Editing a nanobody against a WHG domain-containing protein

The surface covered by the nanobody took in the N-terminal loop and two helical stretches of its target, a WHG domain-containing protein from Actinomycetes. All structures and effects described here were computed, and none was confirmed by experiment.

Target sequence: MDATYATPGTPYERILKAAEAYVRFAAERPHQFRLLADPPNEPGALPGVADLVERHNDKLAAAINDGIADGTINPHLDPTTTATVLWAAMNGVLALHWRADRLRTDDTQVRGFVAAMTELVSAGLRRR

Starting nanobody: EVQLVESGGGLVQAGGSLRLSCVASGITLSFLYNAWYRQPPGNERDWVATILVTKTYYADSVKGRFTVSRDNAKNTLYLQMNSLEPEDTATYYCWDLFAEIWGQGTLVTVSS

The two are predicted to dock like this:
């Protein structure tokens, strides 16, 4: 039995929950997401967006740190750096939905790419 | 008024099959993580199955007999239970990661 899946509330589950909340934000607030992913030339135009990103990344970093402390996440990972990388990667996957060319993805493809990224991240986070 | 409602339980003879449903209302089911648990009479709640995005995981006692699946269009999580044994008698609960809530449960009784 994999103890990671036996009890709710693990650090890994907190990472998944934060990722899902972000994906839902992008789907429910597409205009705000697009401004976040490709901000306008005007610095400071959207201070609420920066706060949202900081809260998101803080949750990821805290979960990663807790997973390092409990031995389930690779202790060689820097929590803040890893959280930023995960956030940036998710932006890339989600932004494909708003491309203007034949590389544009639909909702089904986006969910598939989120699934694939989740699998890659899980393997990368695991303690070795 | 976010809730999960399990259904499909009942009395079934050993060797039989049941399909449990868990319908979410007030929220869309997590598309990343859902799970089934069960609580045998007088015992603690035990993990049964998890669906993590596209991968499924099962407790050893149910492997090969139970299948978890999710239908996003119906906002419903399923547990297909085949080759039921009396030891499968329990109240079955679903869990949604995003809402972090349990359903009220549905009773499954397997008789010999």
């Amino acid at each position: 039995m994999d103890a990671t899946y036996a009890t709710p509330g693990t650090p890994y589950e907190r990472i998944l929950k934060a990722a899902e909340a972000y994906v839902r934000f992008a789907a429910e607030r597409p205009h705000q997401f697009r401004l976040l992913a490709d901000p306008p030339n005007e610095p400071g135009a959207l201070p609420g967006v920066a706060d949202l990103v900081e809260r998101h990344n803080d949750k990821l970093a805290a979960a990663i740190n807790d997973g390092i402390a409990d031995g389930t996440i690779n202790p060689h990972l820097d929590p803040t750096t890893t959280a930023t990388v995960l956030w940036a990667a998710m932006n890339g996957v989600l932004a494909l939905h708003w491309r203007a060319d034949r590389l544009r993805t639909d909702d089904t493809q986006v969910r598939g790419f989120v699934a694939a990224m989740t699998e890659l991240v899980s393997a990368g986070l695991r303690r070795r | 008024e976010v809730q999960l409602v399990e259904s499909g339980g009942g009395l079934v003879q050993a060797g039989g099959s049941l399909r449990l449903s868990c319908v979410a209302s007030g929220i869309t089911l997590s598309f990343l993580y859902n799970a089934w648990y069960r609580q045998p009479p007088g015992n603690e709640r035990d993990w049964v199955a998890t669906i993590l995005v596209t991968k499924t995981y099962y407790a050893d006692s149910v492997k090969g007999r139970f299948t978890v699946s999710r239908d996003n269009a119906k906002n419903t999580l399923y547990l297909q239970m085949n080759s039921l044994e009396p030891e499968d008698t329990a109240t079955y609960y679903c869990w949604d990661l995003f809402a972090e809530i349990w359903g009220q449960g549905t009773l499954v009784t397997v008789s010999s």

Numbering is sequential along each chain and follows no antibody scheme. The target's loop offered Y5 and P8. One helix presented E13, L16, K17, E20 and R24, mixing charged and hydrophobic side chains, and the other ran from R111 to E119. Each candidate was made by editing the running best, initially the starting nanobody.

Candidate 1. With V53L and Y57T, both in CDR2, predicted binding held steady. L53 kept valine's contact with target A115 but not with T118, and the small T57 gave up tyrosine's packing against target Y5. Binder K55 also stopped packing on target E119. These contacts seemed dispensable here, and the running best stayed.

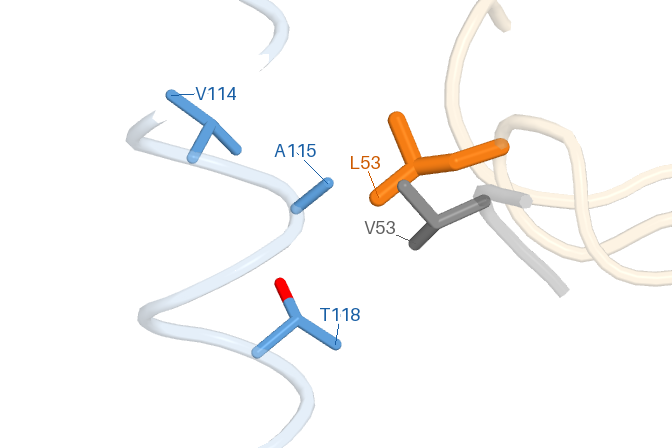
V53L beside target V114, A115 and T118, with the old side chain gray, the new one orange and target residues blue. These views use one predicted model apiece and draw its polar contacts as dashes; some don't hold up in repeat predictions, and the text doesn't count them.

Candidate 2. The predicted effect of T28D in CDR1 and L97N in CDR3 on affinity was beneficial. Position 28 kept its backbone hydrogen bond to target R24. L97 had lain against target E13, L16 and K17, whereas N97 touched only E13 and hydrogen-bonded to its backbone. An amide may suit this polar spot, although aspartate near an arginine could also have helped. This became the running best.

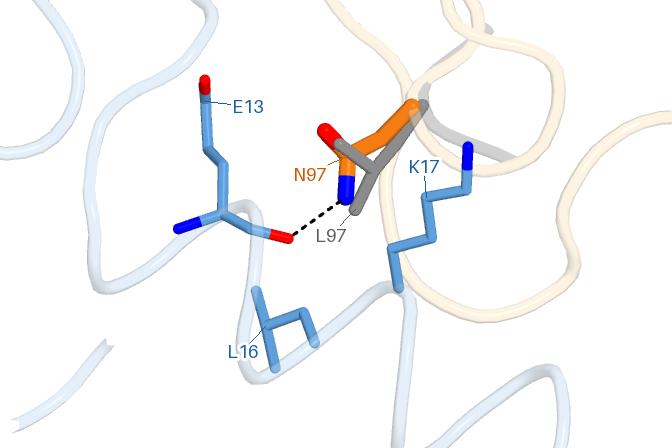
L97N with target E13, L16 and K17.

Candidate 3. Y33R in CDR1, with L52S and Y57L in CDR2, brought a steep decline in predicted affinity. Y33 had packed on target Y5, E13 and L16 and hydrogen-bonded to E13, while L52 met L16 and Y57 met Y5. No reliable binding arrangement emerged, perhaps because too much hydrophobic cover was removed at once. The edits were dropped.

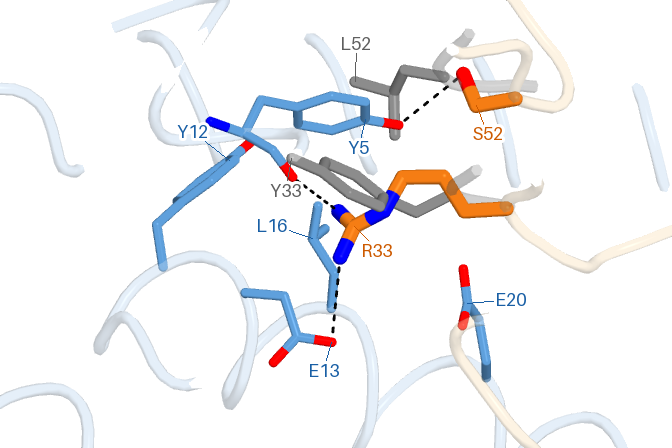
Y33R and L52S near target Y5, E13 and L16.

Candidate 4. The modelled affinity conferred by L32H and Y33W in CDR1 and F98L in CDR3 trailed far behind that of the running best. L32 had rested on target E20, and F98 on E20, A21 and R24. The new complex was too uncertain to read. Larger rings at neighboring positions 32 and 33 may have crowded the helix, and nothing was kept.

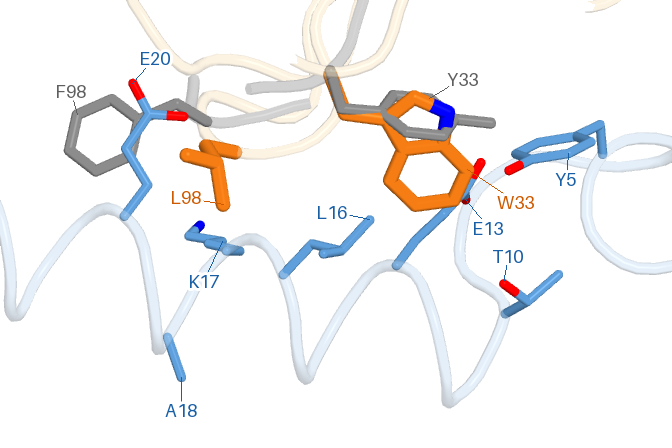
Y33W and F98L, laid onto the earlier pose, near target E13, L16, K17 and E20.

Candidate 5. It seemed that L52I and N97L, placed in the running best, were unfavorable to predicted binding. The β-branched I52 touched target Y5 instead of L16. L97 regained its broader packing but lost the hydrogen bond to target E13's backbone. Either change could explain the decline, and neither was retained.

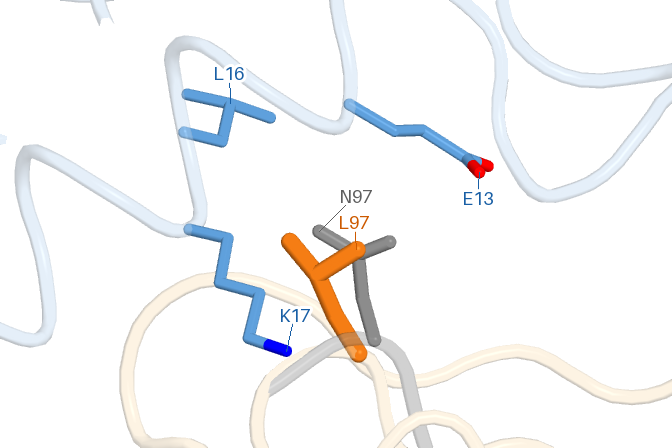
N97L with target E13, L16 and K17.

Candidate 6. The variant carrying Y33H, Y57L and N97K was predicted to be a much weaker binder. Its placement was unresolved, so the new contacts were unknown. Histidine offered less reach than the tyrosine that had bonded to target E13, and lysine put a positive charge near target K17, both plausible costs. The running best stood.

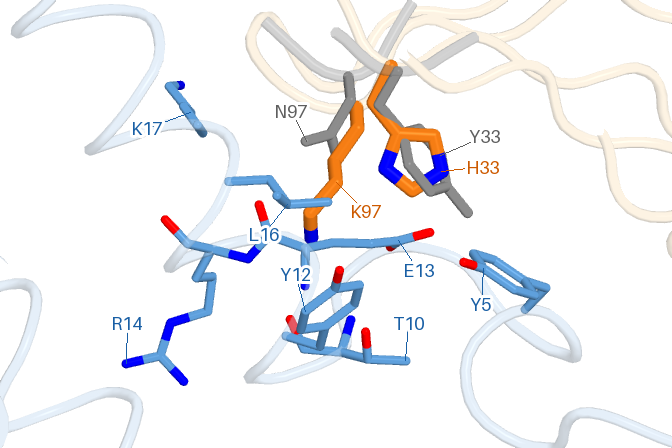
Y33H and N97K, laid onto the earlier pose, near target Y5, E13 and K17.

Candidate 7. With T50I and L52W in CDR2 and E100Y in CDR3, predicted binding weakened sharply. T50 had touched target Y5, L52 had touched L16, and E100 had formed a salt bridge with K17. Tyrosine could not supply that charge, and tryptophan may have been too bulky, but no dependable model emerged to check either idea. All were discarded.

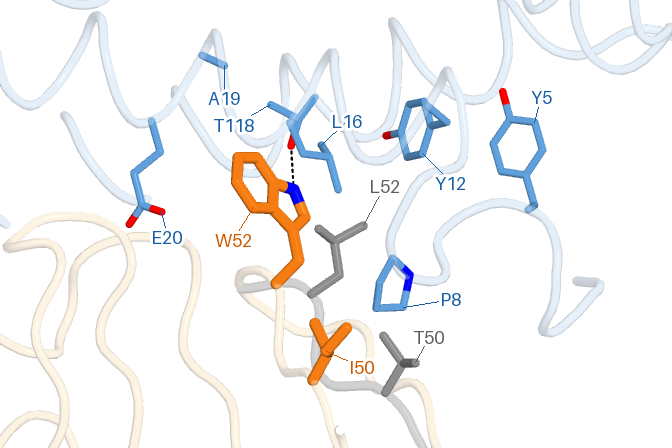
L52W and T50I near target Y5, P8 and L16.

Candidate 8. The computed effect of Y33F and N97K on affinity was strongly detrimental, and the nanobody could not be placed with certainty. Phenylalanine kept the ring but lacked the hydroxyl for bonding to target E13. N97K had also appeared in candidate 6, making it a suspect, though each time position 33 changed too. Neither edit was kept.

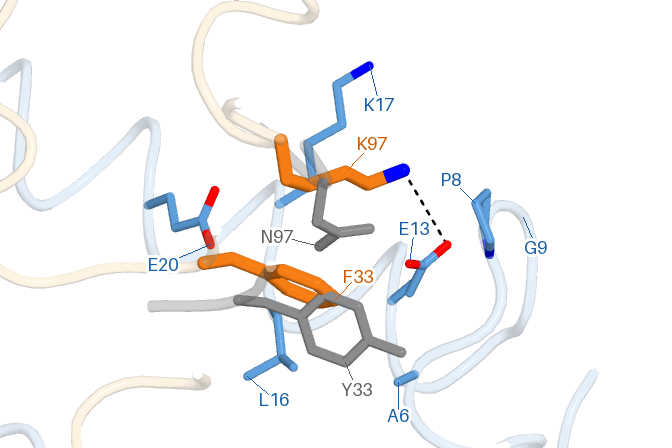
Y33F and N97K near target E13, L16 and K17.

Candidate 9. D28E and L29A in CDR1, together with N97L, produced a large predicted decline. The backbone of D28 had bonded to target R24, which L29 only grazed, and no trustworthy complex was obtained. Beyond the removal of N97's hydrogen bond, the old contacts offered little explanation for so large a loss. The edits were set aside.

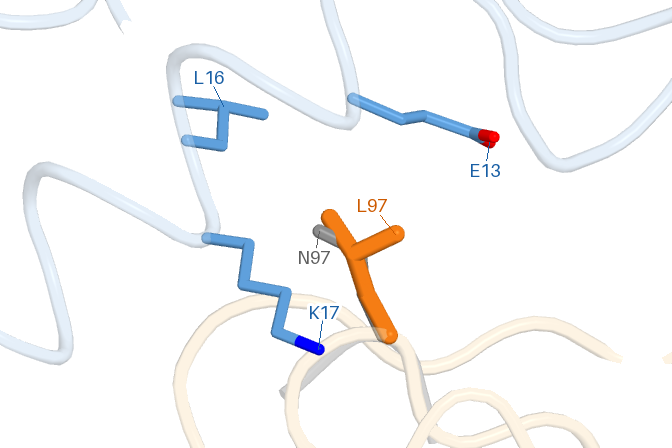
N97L, laid onto the earlier pose, with target E13, L16 and K17.

Candidate 10. The predicted affinity conferred by D28T, Y33K and N97L roughly equaled that of the running best, which stayed in place. T28 and L97 resumed their original contacts. K33 formed a salt bridge with target E13 but left Y5 and L16, and binder L32 replaced L52 against L16. This was simply the starting nanobody plus Y33K, so lysine apparently made up for undoing candidate 2. Position 33 did not need a ring.

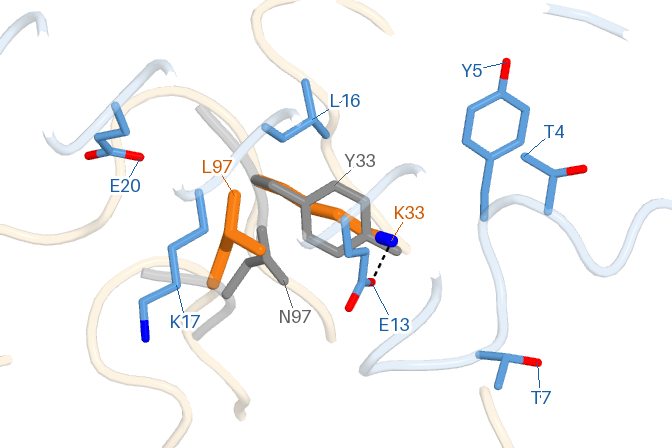
Y33K and N97L near target Y5, E13, L16 and K17.

Candidate 11. Placed in the running best, L32N, V53I and N97S appeared highly unfavorable to modelled binding. No convincing interface formed. Asparagine removed the hydrophobic side chain lying on target E20, and serine may have been too short to reproduce N97's bond to target E13. The part played by isoleucine near target A115 was unclear, and nothing was carried forward.

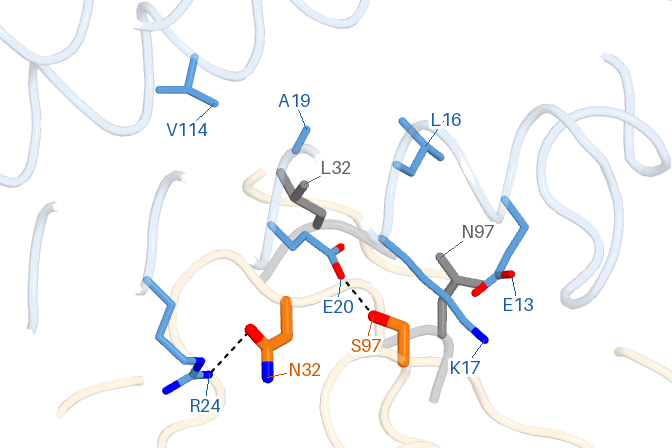
N97S and L32N near target E13, K17 and E20.

Candidate 12. As a variant of the running best, L32Y with N97Y was expected to bind far more weakly. Both edits put large rings where smaller side chains had met the same target helix, at E20 and E13. Crowding was a reasonable guess, though the structure was too doubtful to show it. Both were dropped.

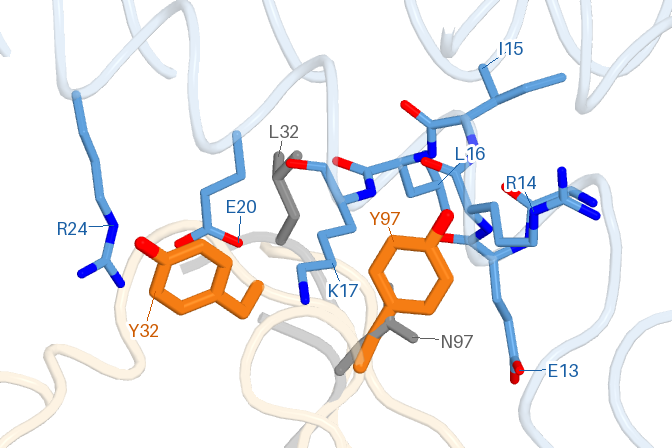
L32Y and N97Y, laid onto the earlier pose, near target E13, L16, K17 and E20.

Candidate 13. With D28T, V53Y and F98L, predicted binding improved. V53 had touched only target A115, whereas Y53 spread across R111, G112 and A115 and hydrogen-bonded to the G112 backbone, which glycine leaves accessible. L98 kept phenylalanine's partners, and T28 added packing on target R24. Binder F31 and L32 gained contact with target V114 and A115, respectively, while T50 left target Y5. Tyrosine's reach was a likely contributor, though it was not tested alone. This became the running best.

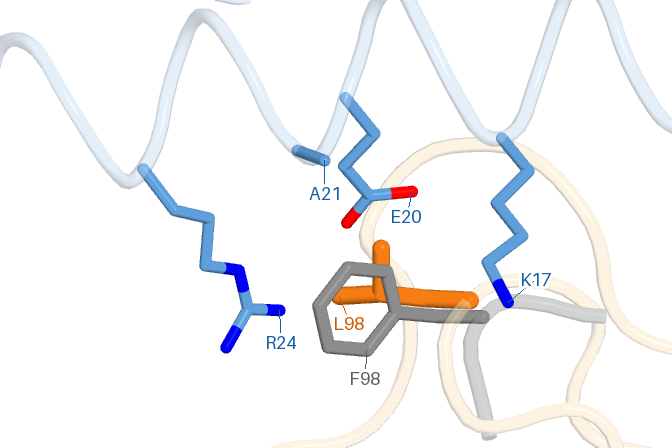
F98L with target K17, E20, A21 and R24.

Candidate 14. The predicted effect of S30N and L32K in CDR1, with L98Y, was severely detrimental. S30 had hydrogen-bonded to target E20, L32 had packed on E20 and A115, and L98 on E20, A21 and R24. No credible complex remained. Lysine might have paired with the glutamate, but this spot perhaps depended more on shape than on charge. The edits were discarded.

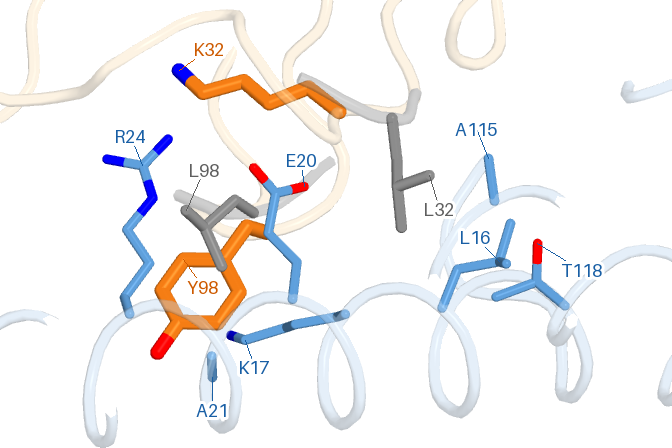
L98Y and L32K, laid onto the earlier pose, near target E20, A21, R24 and A115.

Candidate 15. T50S, L52F and Y57L, all in CDR2, led to a marked fall in computed affinity. F52 extended leucine's contact with target L16 to M1, A115 and E119. S50 and L57, at positions that had lacked steady partners, merely brushed target A6 and M1. Binder Y33 lost its hydrogen bond to target E13, so the larger ring may have displaced its neighbors. Despite the wider packing, the running best stood.

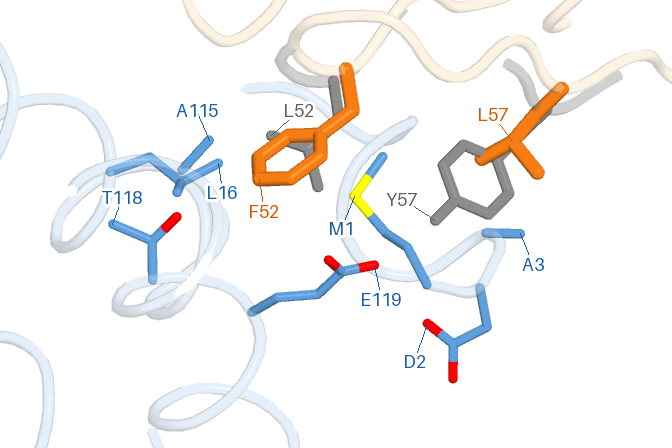
L52F and Y57L near target M1, L16, A115 and E119.

Candidate 16. The affinity predicted for Y33L, T50N and Y57D exceeded that of the running best. L33 kept the packing on target E13 and L16 without tyrosine's hydrogen bond. N50 and D57, replacing residues with no steady contact, engaged target M1 through packing and a hydrogen bond to its backbone, respectively. The backbone of binder L32 also gained a bond to target E20. A compact leucine and polar groups at the chain end may together have seated the nanobody better, and all were carried forward.

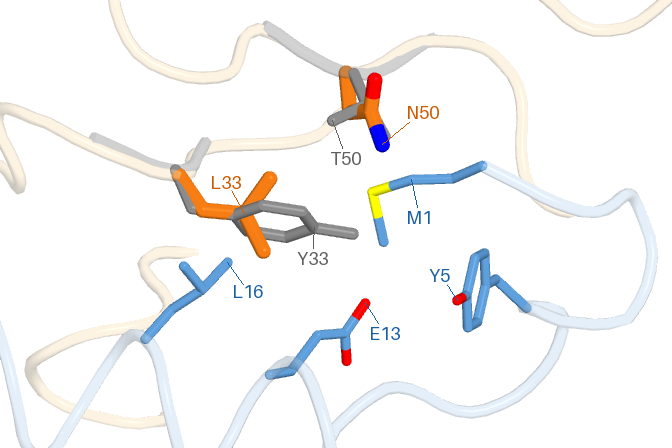
Y33L and T50N with target M1, Y5, E13 and L16.

Candidate 17. It seemed that Y53L and E100D were very unfavorable to predicted binding. L53 still touched target R111 and A115 but lost G112. The shorter D100 hardly reached target K17, and the salt bridge disappeared. Binder L32 shifted from target A115 to V114, and binder W95 picked up target E13. Reach probably mattered at one or both edited positions, and neither edit was kept.

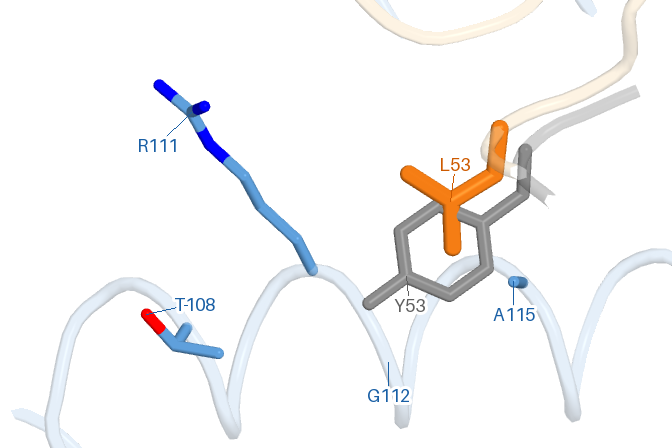
Y53L with target T108, R111, G112 and A115.

Candidate 18. The variant with S30N, L32I and L33I, all in CDR1, was predicted to be a far weaker binder, with no reliable placement. S30 and L32 had held target E20, and L33 had covered E13 and L16. Isoleucine preserved hydrophobicity, but its branching near the backbone may have distorted the loop, and S30N could equally have been responsible. The edits were dropped.

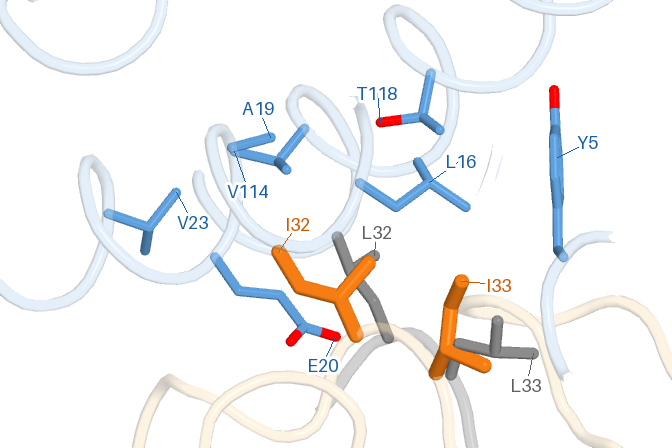
L32I and L33I near target L16, E20 and V23.

The best design overall was candidate 16, with a confidently modelled interface and predicted binding far better than at the start. It carried Y33L, T50N, V53Y, Y57D, L97N and F98L.

Final nanobody: EVQLVESGGGLVQAGGSLRLSCVASGITLSFLLNAWYRQPPGNERDWVANILYTKTDYADSVKGRFTVSRDNAKNTLYLQMNSLEPEDTATYYCWDNLAEIWGQGTLVTVSS

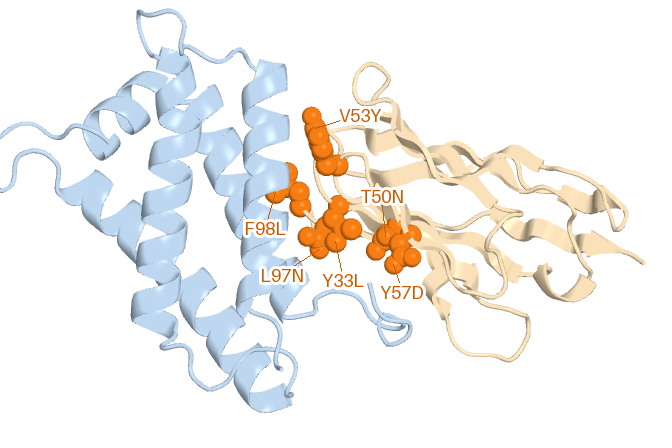
The final complex, with the target pale blue, the binder pale orange and side chains that differ from the start as orange spheres.

The predictions favored a close fit along the target's E13 to R24 helix. Binder S30, F31 and L32 gathered around target E20, with F31 also covering V23, R111 and V114. Leucines at binder 33 and 52 covered target L16, and leucine at 98 sufficed beside A21 and R24. Polar contacts came from a short amide at binder 97 for the target E13 backbone, a full-length glutamate at 100 for K17, and the backbone of 28 and 29 for R24.

On the other helix, the models favored tyrosine at binder 53 over target G112 and retained K55 opposite E119. At the target's loop, binder Y37, W47, W95 and W102 covered Y5 and P8, while small polar residues at 50 and 57 met M1.

The predictions argued against replacing binder S30, L32, L52 or E100, and against lysine, serine or tyrosine at 97, since every candidate that did so fared worse. These edits always came with others, so they mark risks and do not establish individual causes.